# Tuning a nanobody against a bacterial group III truncated hemoglobin

The starting design is a nanobody whose three CDR loops rest on a mostly helical face of a bacterial group III truncated hemoglobin. Every structure and binding outcome here is computed, not measured.

Target: MSGASAPAHRGRDLDDRVEITEFVTRFYRAIAQDDQFHRYFHTIANVDWHAHTLDLADFWTAVLLGEPHQHAVETIEAHRWLHDTEPFDDNLFELWVEILDATLDGGWNGPMTESARRRGRGLAWAMAKRLTGHTPRRTP

Starting nanobody: QVQLVESGGGLVQAEGSLRLSCLVSGDTLDYILLGWYRQAPGKQREFVARISIGGKTKYADSVRGRFTISKDNSKKTLYLQMGSLQPEDTAVYYCRLLSEDRYWGQGTQVTVSS

Numbering runs sequentially along each chain, not by an antibody scheme. The binder's Arg50, Lys58, Arg96 and Arg102 pair with acidic target residues, while its Ile32, Ile53 and Leu98 supply nonpolar packing. All substitutions are in the binder, and each variant is built on and compared with the current lead, initially this design.

## 1. R50E, R96H, L98Y and E100Y

Binder residues Arg50, Arg96 and Glu100 form salt bridges with target Glu98, Asp35 and Arg29, respectively, and Leu98 lies against target Ala30, Gln33 and Ile99. What happens when all four change?

The modelled interaction gets weaker, and no reliable pose emerges. Lost charge pairs and an acid facing target Glu98 are plausible causes, though neither is isolated.

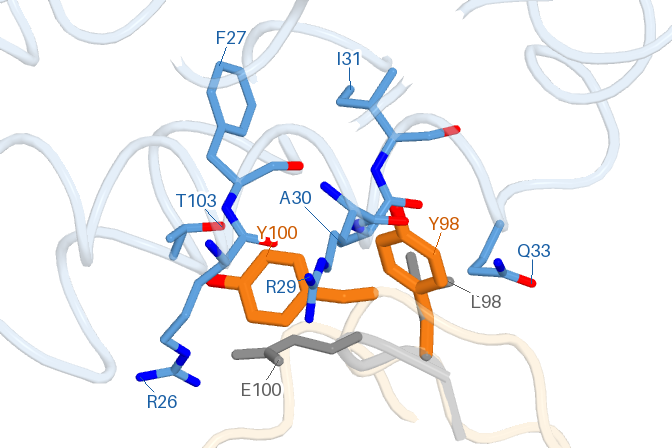
E100Y and L98Y laid onto the earlier pose near target Arg29, Ala30 and Gln33, with old side chains gray, new ones orange and target residues blue. Each close-up shows one of several predicted models, with close polar atoms joined by dashes; the discussion ignores those that don't recur across predictions.

## 2. L33Y, I53T, R96F and D101I

The binder's Leu33 grazes target Ile99 and Ala102, Ile53 meets target Arg10, Asp105 and Gly106, Arg96 pairs with target Asp35, and Asp101 brushes target Gln33. How do their replacements fare?

They come out behind in the prediction, with the binder's placement uncertain. Phenylalanine cannot keep arginine's salt bridge, which may contribute.

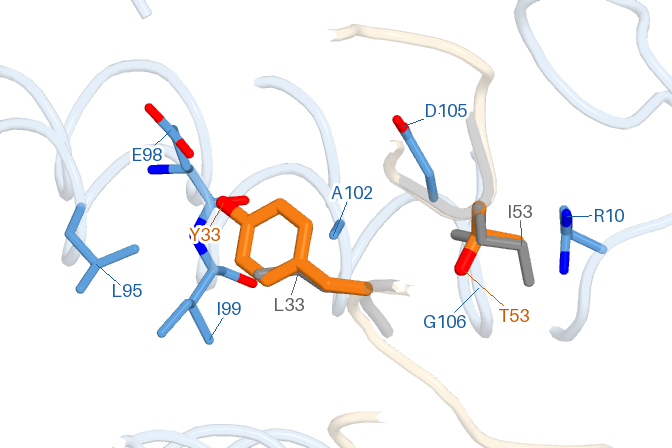
I53T and L33Y on the earlier pose, near target Arg10, Ile99, Ala102 and Asp105.

## 3. T28V

Thr28 in CDR1 has no consistent target contact. Does exchanging its hydroxyl for a methyl matter?

The substitution is predicted to be damaging. No dependable pose results, and the contacts do not explain why.

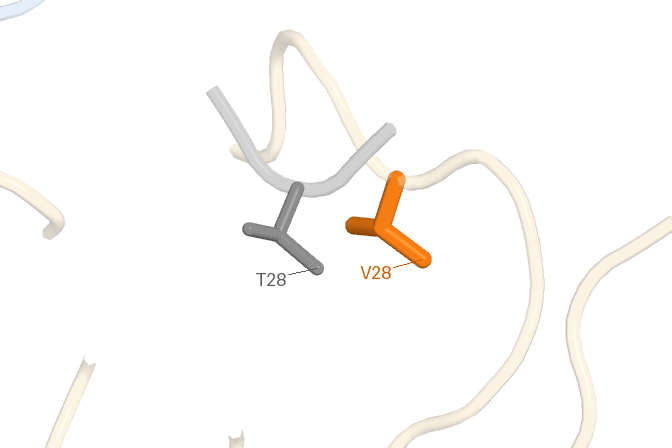
T28V, with no target residue close enough to draw.

## 4. Y31M and E100S

Tyr31 in CDR1 skims target Arg26, while Glu100 in CDR3 rests on it and pairs with target Arg29. What do methionine and serine bring?

Together they are predicted to destabilize the complex. The pose is unresolved, but losing the negative charge beside two target arginines is a possible reason.

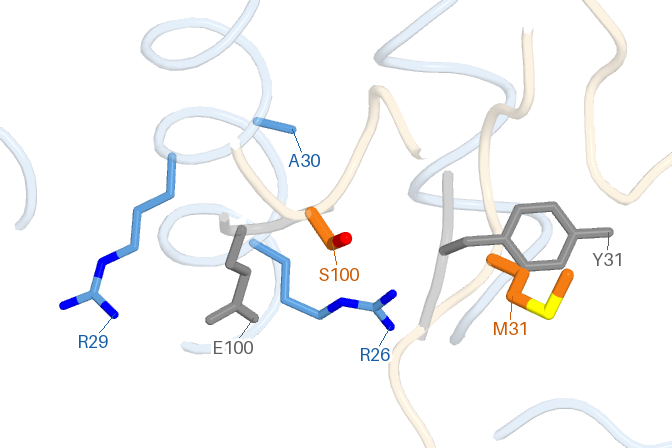
E100S and Y31M on the earlier pose, beside target Arg26 and Arg29.

## 5. Y31H and I32V

In CDR1, Tyr31 only just reaches target Arg26, and Ile32 sits against target Ala102 and Thr103. What if both shrink?

This variant falls behind in the prediction and has no trustworthy pose. Valine may cover the helix less well, though histidine could also be responsible.

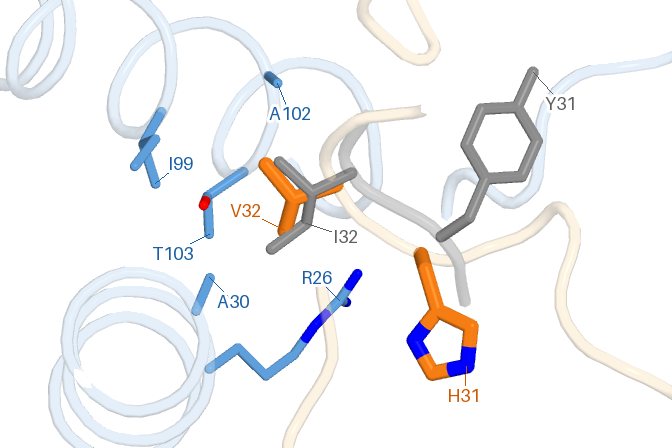
I32V and Y31H near target Arg26, Ala102 and Thr103.

## 6. I32L and L33N

The binder's Ile32 contacts target Ala102 and Thr103, and its Leu33 lightly touches target Ile99 and Ala102. How do leucine and asparagine compare?

The result is a weaker modelled interaction without a settled pose. Polar asparagine may suit this nonpolar patch poorly, but the two effects are not separated.

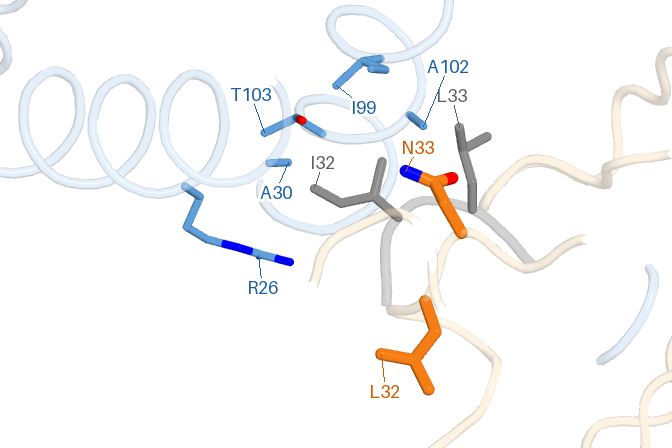
I32L and L33N on the earlier pose, near target Ile99, Ala102 and Thr103.

## 7. S99G

Ser99 in CDR3 makes glancing contact with target Arg29, Ala30 and Gln33. What follows from removing its side chain?

The modelled interaction gets stronger, making this variant the current lead. Gly99 only brushes target Ala30 and Gln33, but the pose shifts. Glycine's backbone freedom may let the loop settle more comfortably.

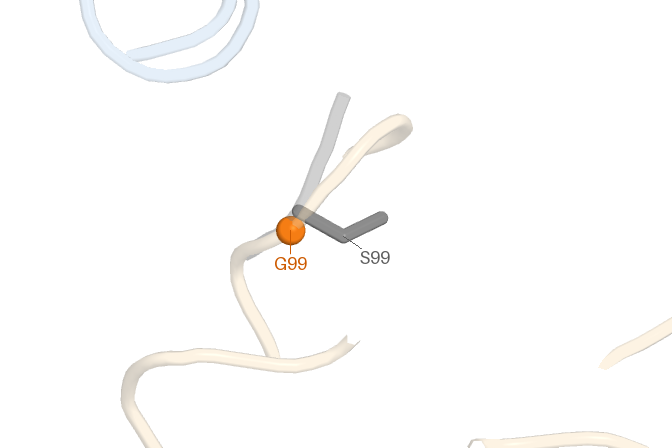
S99G, with no target residue near enough to show.

## 8. I32L and K58R

Ile32 in CDR1 now lies against target Ala30 and Ala102, and Lys58 in CDR2 pairs with target Glu94. What do two conservative substitutions do?

They are predicted to stabilize the complex, and both carry forward. Arg58 packs against and forms salt bridges with target Glu94 and Glu98, despite the nearby positive charge of target Arg138. Binder Leu32 and now Ile53 rest on target Ala102, while Leu33 loses that contact. Arginine's broad charged group plausibly spans both acids better, although leucine may share the credit.

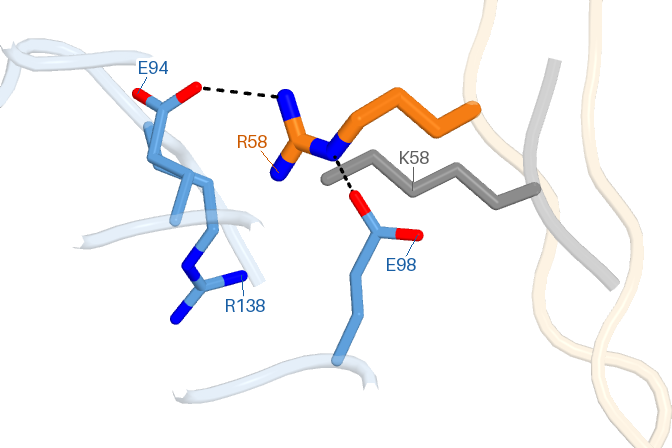
K58R with target Glu94, Glu98 and Arg138.

## 9. R50L and I53V

In CDR2, Arg50 pairs with target Glu98, and Ile53 covers target Ala102 and Gly106. How do smaller, nonpolar side chains perform?

They come out far behind in the prediction, with no reliable placement. Leucine cannot offset the target glutamate's charge, a likely cost, and valine may also lose packing.

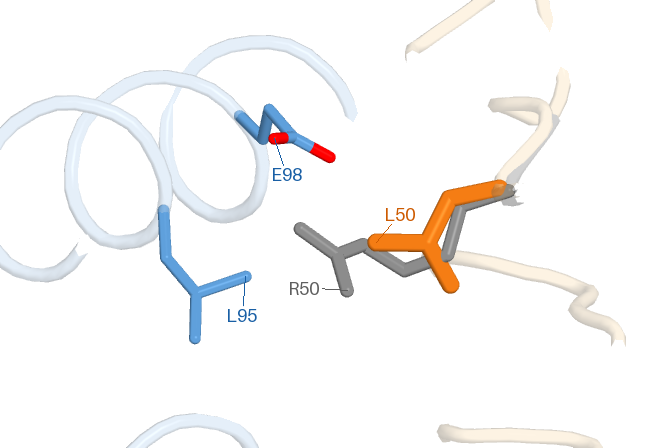
R50L on the earlier pose, beside target Leu95 and Glu98.

## 10. L29P and Y31V

Neither Leu29 nor Tyr31 in CDR1 steadily touches the target in the current lead. What comes of replacing them?

The modelled interaction weakens. Neither new residue makes lasting contact, and binder Ile53 loses its packing against target Ala102, suggesting an indirect effect.

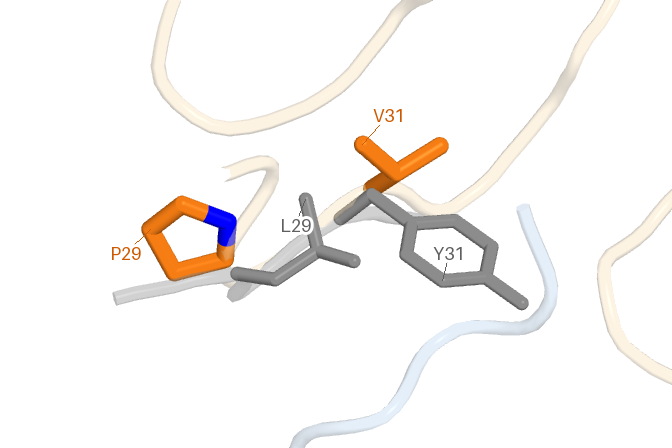
Y31V and L29P, with no target residue close enough to draw.

## 11. G54D and R58T

In CDR2, Gly54 grazes target Asp105, and Arg58 bridges target Glu94 and Glu98. Where do aspartate and threonine leave the design?

The pair is predicted to be severely damaging, and the pose is uncertain. Adding an acid while removing a base probably suits this acidic helix badly.

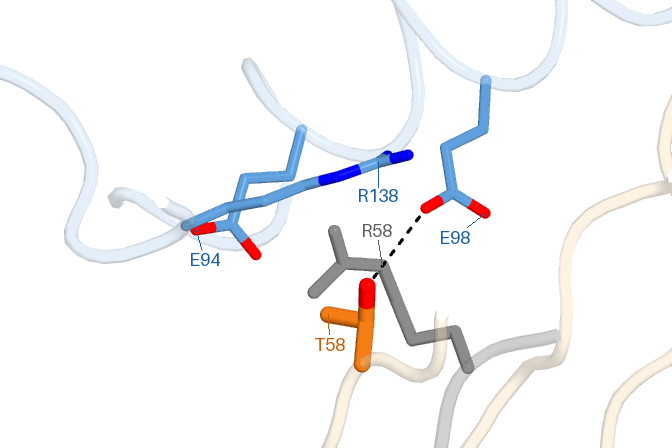
R58T with target Glu94, Glu98 and Arg138.

## 12. T28V, L34E, D101N and R102L

Thr28 and Leu34 in CDR1 lack steady target contacts. In CDR3, Asp101 brushes target Gln33, while Arg102 hydrogen-bonds to that residue's backbone and pairs with target Asp35. What is the net effect of replacing them?

The combination is predicted to be advantageous and becomes the current lead. Leu102 packs against target Asp35 without a salt bridge, Asn101 still skims target Gln33, and Val28 and Glu34 make no regular contact. These contacts do not explain the gain, and T28V alone was unfavorable in the starting design.

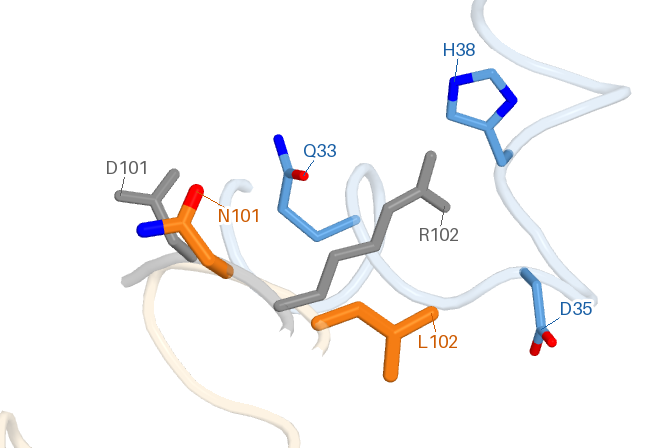
R102L and D101N near target Gln33, Asp35 and His38.

## 13. R50K and L102P

The binder's Arg50 pairs with target Glu98, and its Leu102 leans on target Asp35. What happens with lysine and proline?

The modelled interaction gets much weaker, leaving no dependable pose. Lysine keeps the charge but may miss arginine's geometry, or proline may distort CDR3.

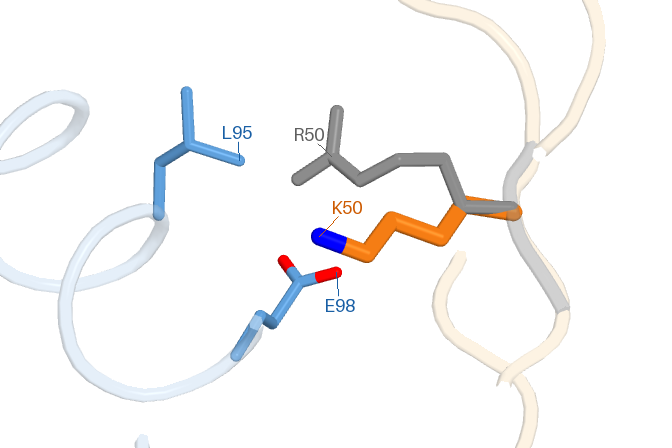
R50K on the earlier pose, beside target Leu95 and Glu98.

## 14. S52D, I53L, Y59W and R96I

In CDR2, Ser52 and Tyr59 graze target Ala102 and Arg138, respectively, and Ile53 meets target Ala102 and Gly106. Arg96 in CDR3 pairs with target Asp34 and Asp35. How does changing all four turn out?

It is predicted to destabilize the complex greatly. With the placement unresolved, the lost salt bridges and a new acid near the acidic helix are only suspects.

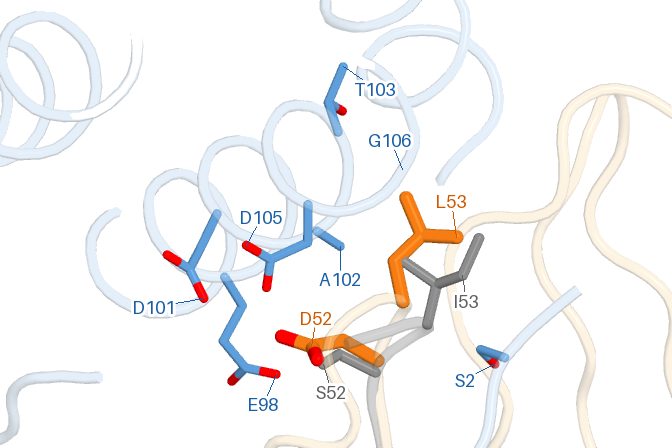
I53L and S52D on the earlier pose, near target Asp101, Ala102, Asp105 and Gly106.

## 15. D30E and N101S

Asp30 in CDR1 forms a salt bridge with target Arg26, and Asn101 in CDR3 lightly touches target Gln33. What do glutamate and serine change?

They are predicted to be tolerated, finishing about level, so the current lead stays. Both contacts persist, which may explain the tie, although binder Trp104 gains packing and a hydrogen bond with target Asp35.

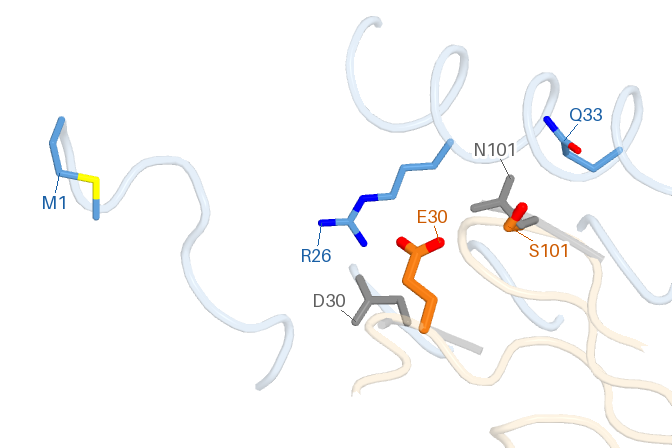
D30E and N101S near target Arg26 and Gln33.

## 16. L29P and Y31V

The binder's Leu29 and Tyr31 still lack steady target contacts. How does this pair of substitutions fare on the current lead?

It comes out ahead in the prediction and is kept. Neither new residue steadily touches the target, but binder Leu32 gains packing against target Thr103, and binder Glu100 against target Arg29, while binder Asp30 loses its bridge to target Arg26. Since the same pair fell behind in variant 10, its effect probably depends on the surrounding loops.

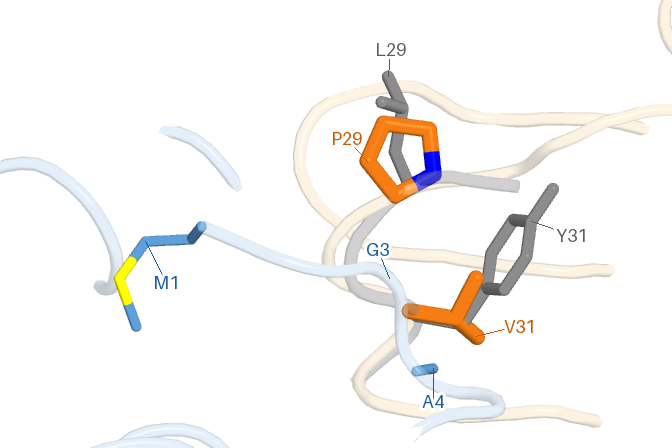
L29P and Y31V with target Met1, Gly3 and Ala4.

## What this target wants

Variant 16 is the best overall, far ahead of the start in the prediction. It carries T28V, L29P, Y31V, I32L, L34E, K58R, S99G, D101N and R102L, and its interface is confidently modelled.

Final nanobody: QVQLVESGGGLVQAEGSLRLSCLVSGDVPDVLLEGWYRQAPGKQREFVARISIGGKTRYADSVRGRFTISKDNSKKTLYLQMGSLQPEDTAVYYCRLLGENLYWGQGTQVTVSS

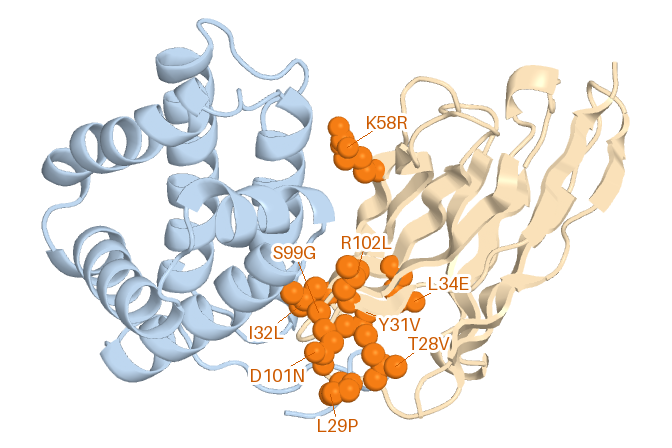
The final complex, with the target pale blue, the binder pale orange and side chains that differ from the start as orange spheres.

The predictions favor positive side chains facing the target's acids: Arg50 and Arg58 at target Glu98, Arg58 also at target Glu94, Lys56 at target Asp101 and Asp105, and Arg96 at target Asp34. Conversely, binder Glu100 and Asp61 pair with target Arg29 and Arg137, respectively.

They also favor aliphatic packing: Leu32 on target Ala102 and Thr103, Leu33 on target Glu98, Ile53 on target Ala102 and Gly106, and Leu98 and Leu102 around target Gln33. Glycine at binder position 99 is the only individually isolated gain.

The predictions argue against replacing the binder's Arg50, Ile53 or Arg96, or adding acids to CDR2, although all that evidence comes from combined substitutions. Binder positions without steady contacts, such as 28, 29 and 31, can still matter and are best judged afresh in each new background.